# Side-chain recognition between a minibinder and a TerB family protein

The target was a TerB family tellurite resistance protein from Campylobacterota.

Target sequence: MLKKFRRKLNKMFREFLVYHNSSLEFRAKLITLMIASDIQMSECEERVLRETAHKIYENNTERAEVLIDTVKEYFEKIKTKNGLDYEHLIILVQREVREVKRFHDKIEIDLLRPFIDCQEDEDEKIFSERVIEFLEELKQEHGAV

Starting minibinder sequence: SKKLLKSTIDILEFYLRNLDKTIKELEGEPNKSAKTKQDIKNLKGIYKSAYDILQEYKAAYAQ

Computed backbone of the complex, before any changes:
Amino acid sequence: MLKKFRRKLNKMFREFLVYHNSSLEFRAKLITLMIASDIQMSECEERVLRETAHKIYENNTERAEVLIDTVKEYFEKIKTKNGLDYEHLIILVQREVREVKRFHDKIEIDLLRPFIDCQEDEDEKIFSERVIEFLEELKQEHGAV
Amino acid sequence: SKKLLKSTIDILEFYLRNLDKTIKELEGEPNKSAKTKQDIKNLKGIYKSAYDILQEYKAAYAQ
Repeated sequence: MLKKFRRKLNKMFREFLVYHNSSLEFRAKLITLMIASDIQMSECEERVLRETAHKIYENNTERAEVLIDTVKEYFEKIKTKNGLDYEHLIILVQREVREVKRFHDKIEIDLLRPFIDCQEDEDEKIFSERVIEFLEELKQEHGAV
Repeated sequence: SKKLLKSTIDILEFYLRNLDKTIKELEGEPNKSAKTKQDIKNLKGIYKSAYDILQEYKAAYAQ
């Protein structure tokens, strides 16, 4: 019983890391951190998400749409508590940057900052600003070497 | 690092503050729909999960 539960938990973490270890999925996690505090993605957040995805994949509309869909999937999972937790996403992003060196360059603060402008009140803006500060520190910690 | 640990604590504290605000707003609505009642239930579960993780981080930071 305990062995079967621990094996299931370990399998879940392995599958999460393996399937979410692409640059596209890493970027989706970063964007999700910026917006996952809301019950529903706002029209502003959907517009900025679309603009950001097409900037990242300027010459590949298909990959831009995959990124948009991935963020919407992550957002829905957090909102319905169905296999993704916001607090674990923070931990996962930290681990992925440490384990996959190329992800450091995928932390593109200038592309994430526009999401702050979508926040309706001061507490939501502060939340989003603290996420940006966290990502800046994460990028600096691994970029200085 | 202790800087990233503190940043994570900051994010989670504001996340929980915003969740609590939303839960209280929804609880204060008259004639709640089935969707609103489900949203409250989901948000409370999310709050508990994040709160438990925040306590672990605070304990680690306090060393």

All structures and outcomes here were computed predictions, not measurements.

## 1. I53→Y

In the binder's second helix, I53 lay against target E87 and H88. Mutation to tyrosine improved the modelled interface, and this variant became the parent, the design on which the next step was built. Y53 kept those neighbours and reached target L9, M12 and I91, suggesting that the larger ring covered hydrophobic surface beyond isoleucine's reach.

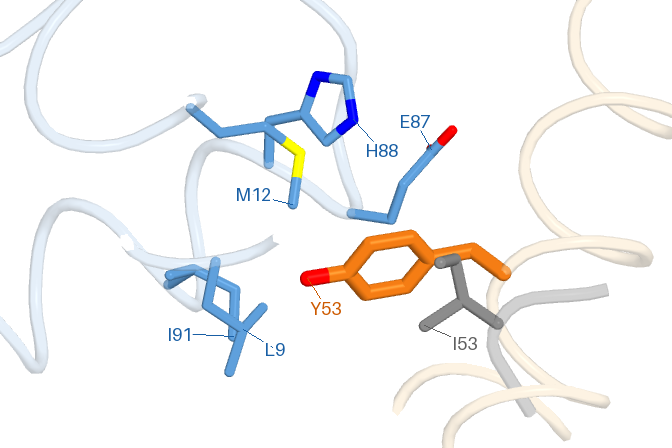
I53→Y, with the old side chain gray, the new one orange, and target L9, M12, E87, H88 and I91 blue. The close-ups each come from a single predicted structure, whose polar contacts are dashed; some don't hold up in repeat predictions, and the text doesn't count them.

## 2. N18→Y

Tyrosine replaced the binder's first-helix N18, which touched target D123 and E124. The variant came out far behind in the prediction and was dropped. Y18 hydrogen-bonded to target E124 and the A36 backbone, but binder I11 and Y15 lost contact with target Y86 and S37, respectively. The bulky ring may have made its bonds at the expense of neighbouring packing.

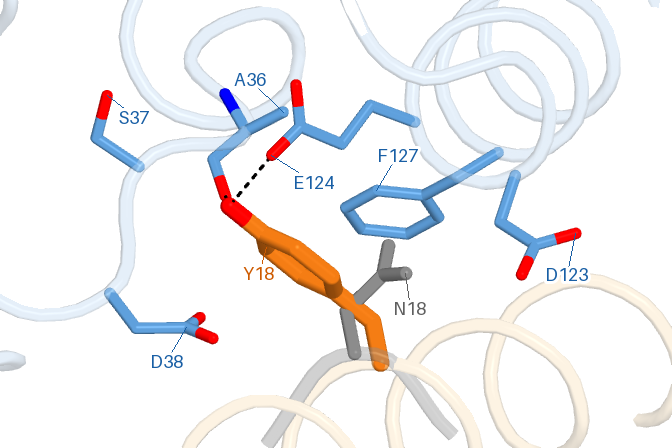
N18→Y among target A36, S37, D38, D123, E124 and F127.

## 3. Y57→V

The binder's second-helix Y57, resting on target F5 and I91, was shortened to valine. This was predicted to be tolerated, and the parent stayed. V57 had no persistent target partner, while binder N42 gained contact with target T80. The ring's contribution was apparently modest or replaceable.

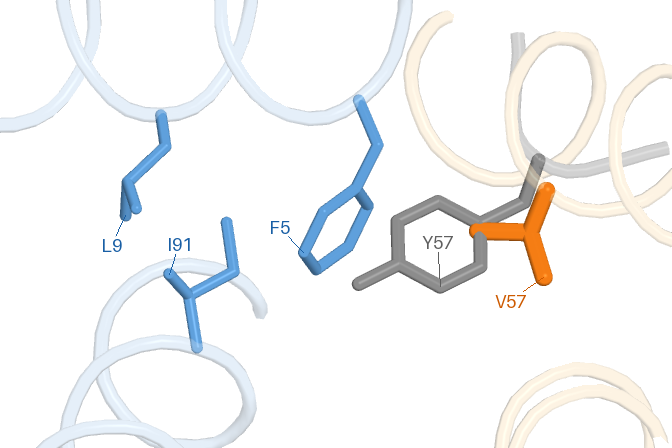
Y57→V with target F5, L9 and I91.

## 4. L43→F

Binder L43, in the second helix, met target I39. Phenylalanine here was predicted to impair binding severely and was not kept. The variant could not be placed reliably on the target, so its contacts were unknown. A rigid ring may have been too bulky for the space leucine occupied.

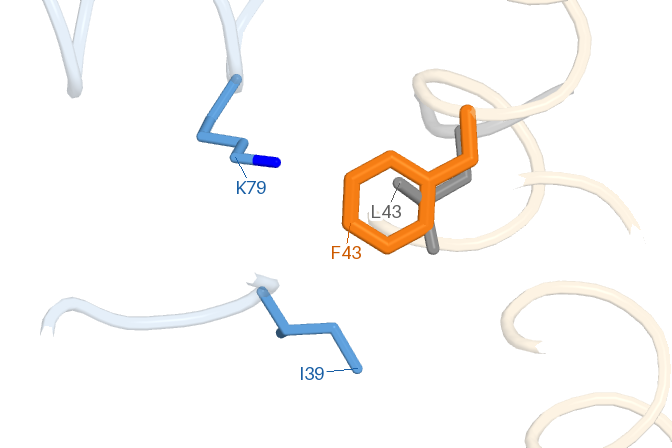
L43→F with target I39 and K79.

## 5. L19→A

This step put alanine in place of the binder's first-helix L19, which only grazed target S37. The modelled interface deteriorated sharply, and the parent was retained. No dependable bound arrangement emerged. So faint a contact hardly explained the loss; leucine may instead have supported the binder's own helical packing.

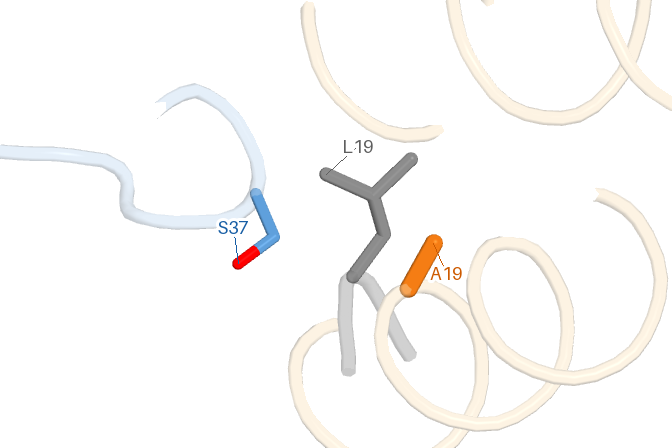
L19→A with target S37.

## 6. T8→D and L12→K

Two charges entered the binder's first helix, where T8 had touched target I90 and L12 had touched target E87 and I90. The pair was predicted to be highly damaging and was discarded. The binder's placement became uncertain. Burying charges against hydrophobic I90 was a plausible cost, although neither mutation could be blamed individually.

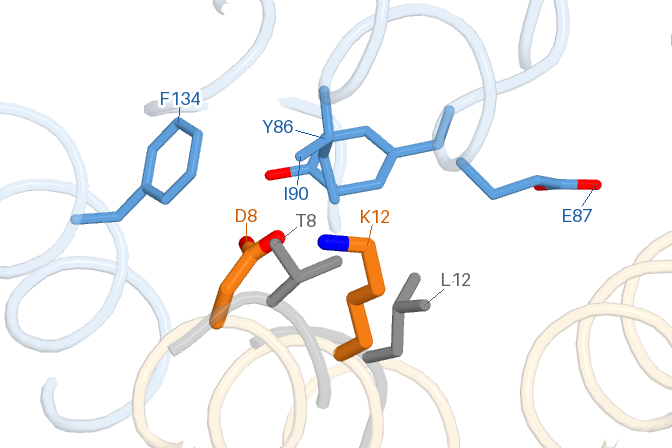
T8→D and L12→K, overlaid on the parent's pose, with target Y86, E87, I90 and F134.

## 7. F14→A

The binder's first-helix F14, lying against target I126 and F127, was cut back to alanine. This variant came out ahead in the prediction and became the parent. A14 still touched F127, although binder I11 no longer did. The contacts did not explain the gain; relief of crowding or alanine's preference for helices might have contributed.

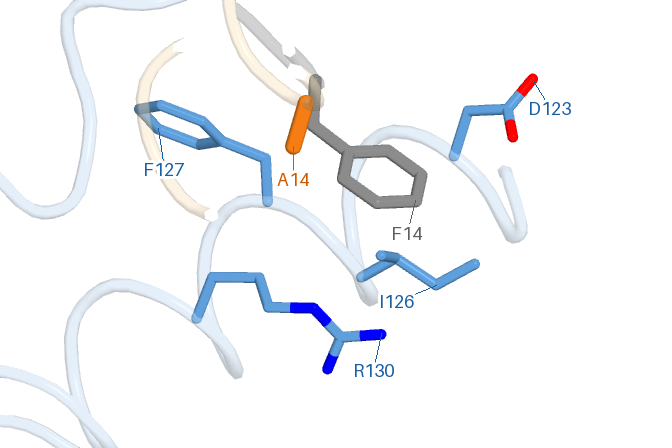
F14→A beside target D123, I126, F127 and R130.

## 8. T8→I

Binder T8, next to target I90, was next mutated alone to isoleucine. The prediction was essentially level, leaving the parent in place. I8 reached target F134 as well as I90, but binder D10 approached the similarly charged target E133. Repulsion may have offset the added packing, or that packing may have mattered little.

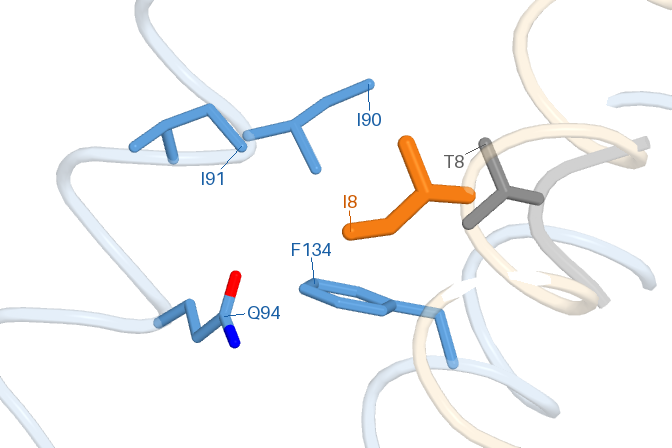
T8→I with target I90, I91, Q94 and F134.

## 9. S1→Y and S7→K

At the binder's N-terminus, S1 hydrogen-bonded to target E141, while first-helix S7 sat against target F134. Replacing them with tyrosine and lysine was predicted to impair binding greatly, so both serines stayed. Y1 merely brushed E141, whereas K7 kept F134 and formed a salt bridge with target E133. The lost hydrogen bond or lysine's bulk could have outweighed that bridge, but their effects were not separated.

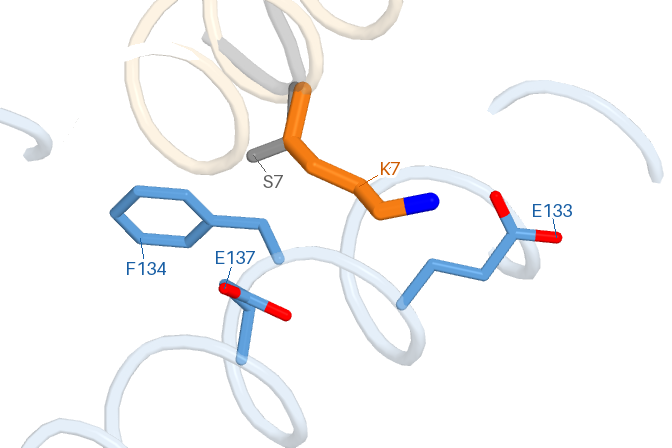
S7→K beside target E133, F134 and E137.

## 10. I46→E

Glutamate replaced the binder's second-helix I46, which leaned on target K79 and K81. The modelled interface fared about the same, and the mutation was not adopted. E46 retained both neighbours, added target I78 and made a salt bridge with K79. The attraction may only have repaid the cost of stripping water from the charges.

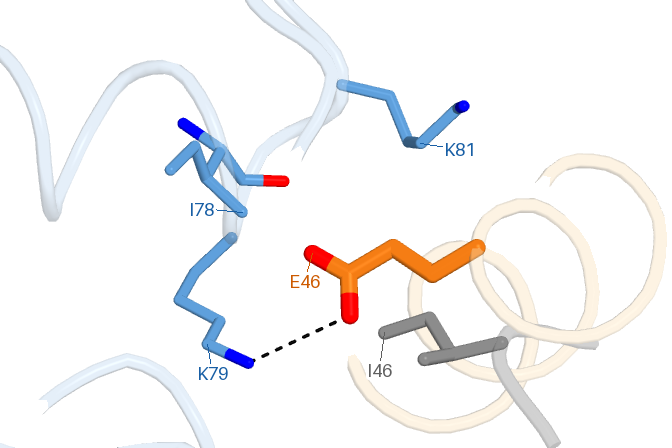
I46→E with target I78, K79 and K81.

## 11. L19→V and E25→R

Both mutations fell in the binder's first helix, where L19 skimmed target S37 and E25 had no lasting target contact. Together they were predicted to be advantageous, and both passed into the parent.

V19 still skimmed S37, and R25 lightly touched target D38 and I39. Binder N18 gained a hydrogen bond to S37, while binder T22 and N42 met target I39 and T80, respectively. Reversing the charge near acidic D38 may have helped seat the helix, with valine preserving support that alanine could not. Neither mutation was tested alone.

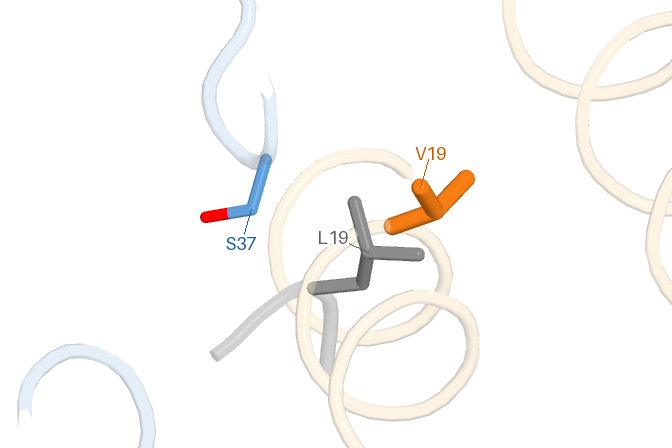
L19→V beside target S37.

## 12. T8→L

Leucine now took the place of binder T8, still in contact with target I90. The variant finished roughly even in the prediction and was not carried forward. Like isoleucine, L8 touched both I90 and target F134, suggesting that extra hydrophobic bulk fitted here but offered little.

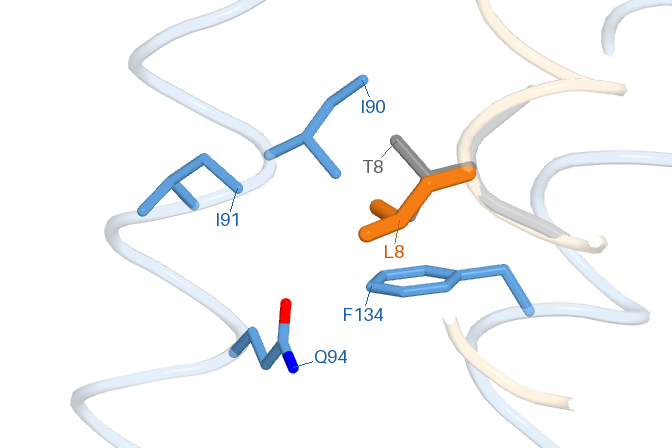
T8→L with target I90, I91, Q94 and F134.

## 13. I11→V

The binder's first-helix I11 nestled among target Y86, I90, R130, V131 and F134. Trimming it to valine was predicted to be tolerated, without displacing the parent. V11 lost I90 but kept the other partners, so a smaller branched side chain apparently filled enough of this largely hydrophobic site.

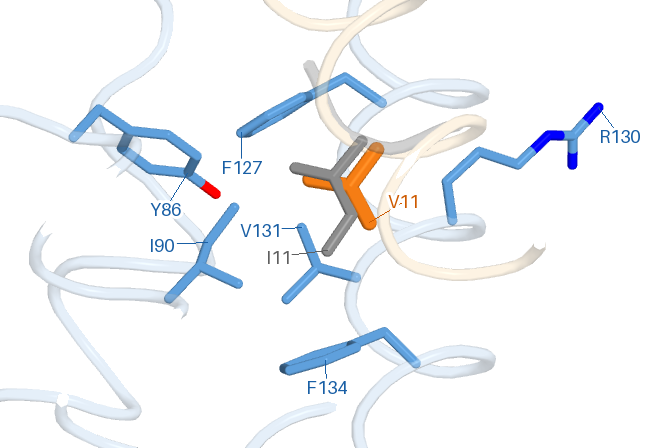
I11→V among target Y86, I90, F127, R130, V131 and F134.

## 14. A50→H and A60→L

Two alanines in the binder's second helix were enlarged: A50, just touching target E87, and A60, just touching target L2. Predicted binding hardly changed, and the parent stood. H50 contacted target D85 and hydrogen-bonded to the backbone of target Y86 and E87, while L60 found no stable partner. Losses elsewhere, including binder N18's bond to the target D123 backbone, may have balanced these gains.

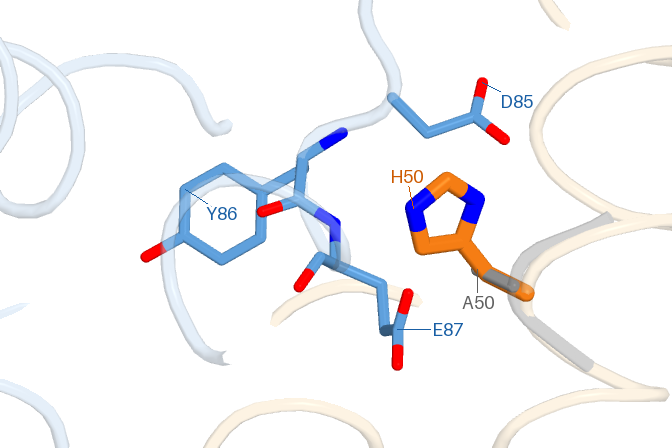
A50→H beside target D85, Y86 and E87.

## 15. I46→Y

Binder I46, alongside target K79 and K81, was this time exchanged for tyrosine. The modelled interface deteriorated greatly, and isoleucine was kept. Y46 held both lysines and hydrogen-bonded to the K79 backbone, but binder T8 and D39 lost target I90 and I39, respectively, and binder N18 lost its bond to the target D123 backbone. Since glutamate had been tolerated, the ring's bulk perhaps shifted the whole binder.

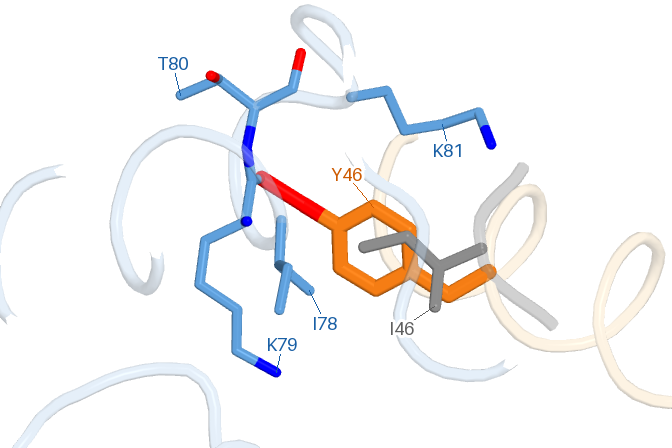
I46→Y with target I78, K79, T80 and K81.

## 16. R17→Y

The binder's first-helix R17, adjoining target D123, became tyrosine. The prediction put this variant about level with the parent, which was retained. Y17 still touched D123, and binder D10 gained a backbone hydrogen bond to target R130, while binder N18 lost its bond to target S37. Arginine's charge therefore seemed dispensable.

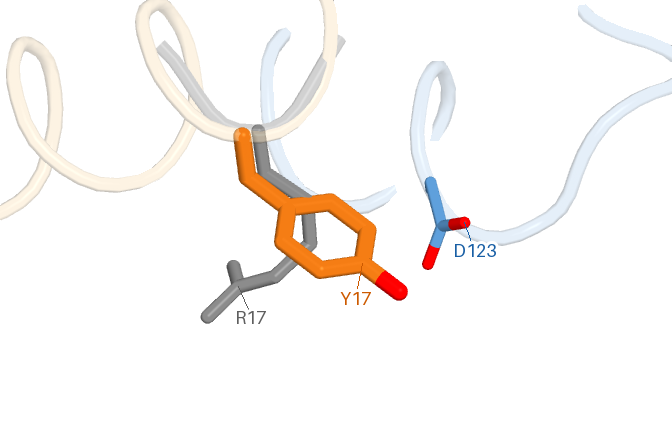
R17→Y beside target D123.

## What the target wants from a binder

The best design combined F14→A, L19→V, E25→R and I53→Y. It came out far ahead of the start in the prediction, with a confidently modelled interface.

Final sequence: SKKLLKSTIDILEAYLRNVDKTIKRLEGEPNKSAKTKQDIKNLKGIYKSAYDYLQEYKAAYAQ

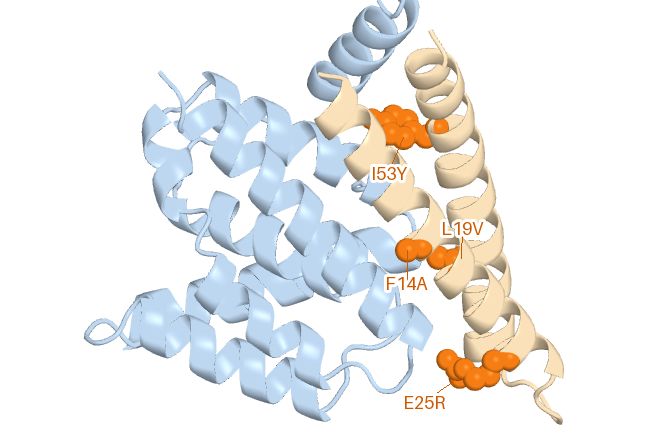
The final complex, with the target pale blue, the binder pale orange, and side chains that differ from the start as orange spheres.

In the final model, binder L4, I11, L12 and Y15 formed a hydrophobic face over target Y86, I90, F127, V131, F134 and L138. Along this helix, the predictions favored alanine over phenylalanine at position 14, and accepted isoleucine or valine at 11 and threonine, isoleucine or leucine at 8. Polar contacts lay further along, where binder N18 bonded to target S37 and the D123 backbone, and binder K21 paired with target D121 and D123. Binder position 19 appeared to need more aliphatic bulk than alanine, and valine there was favored in combination with arginine at 25.

On the binder's second helix, the predictions favored tyrosine at 53, near target E87 and I91, leucine at 43 against target I39, and isoleucine or glutamate at 46 beside the target's lysines.

They argued against aromatic rings at binder positions 18, 43 and 46, the paired charges at 8 and 12, and S1→Y combined with S7→K. A new hydrogen bond or salt bridge did not by itself ensure better predicted binding; the fit of the surrounding interface seemed to matter more.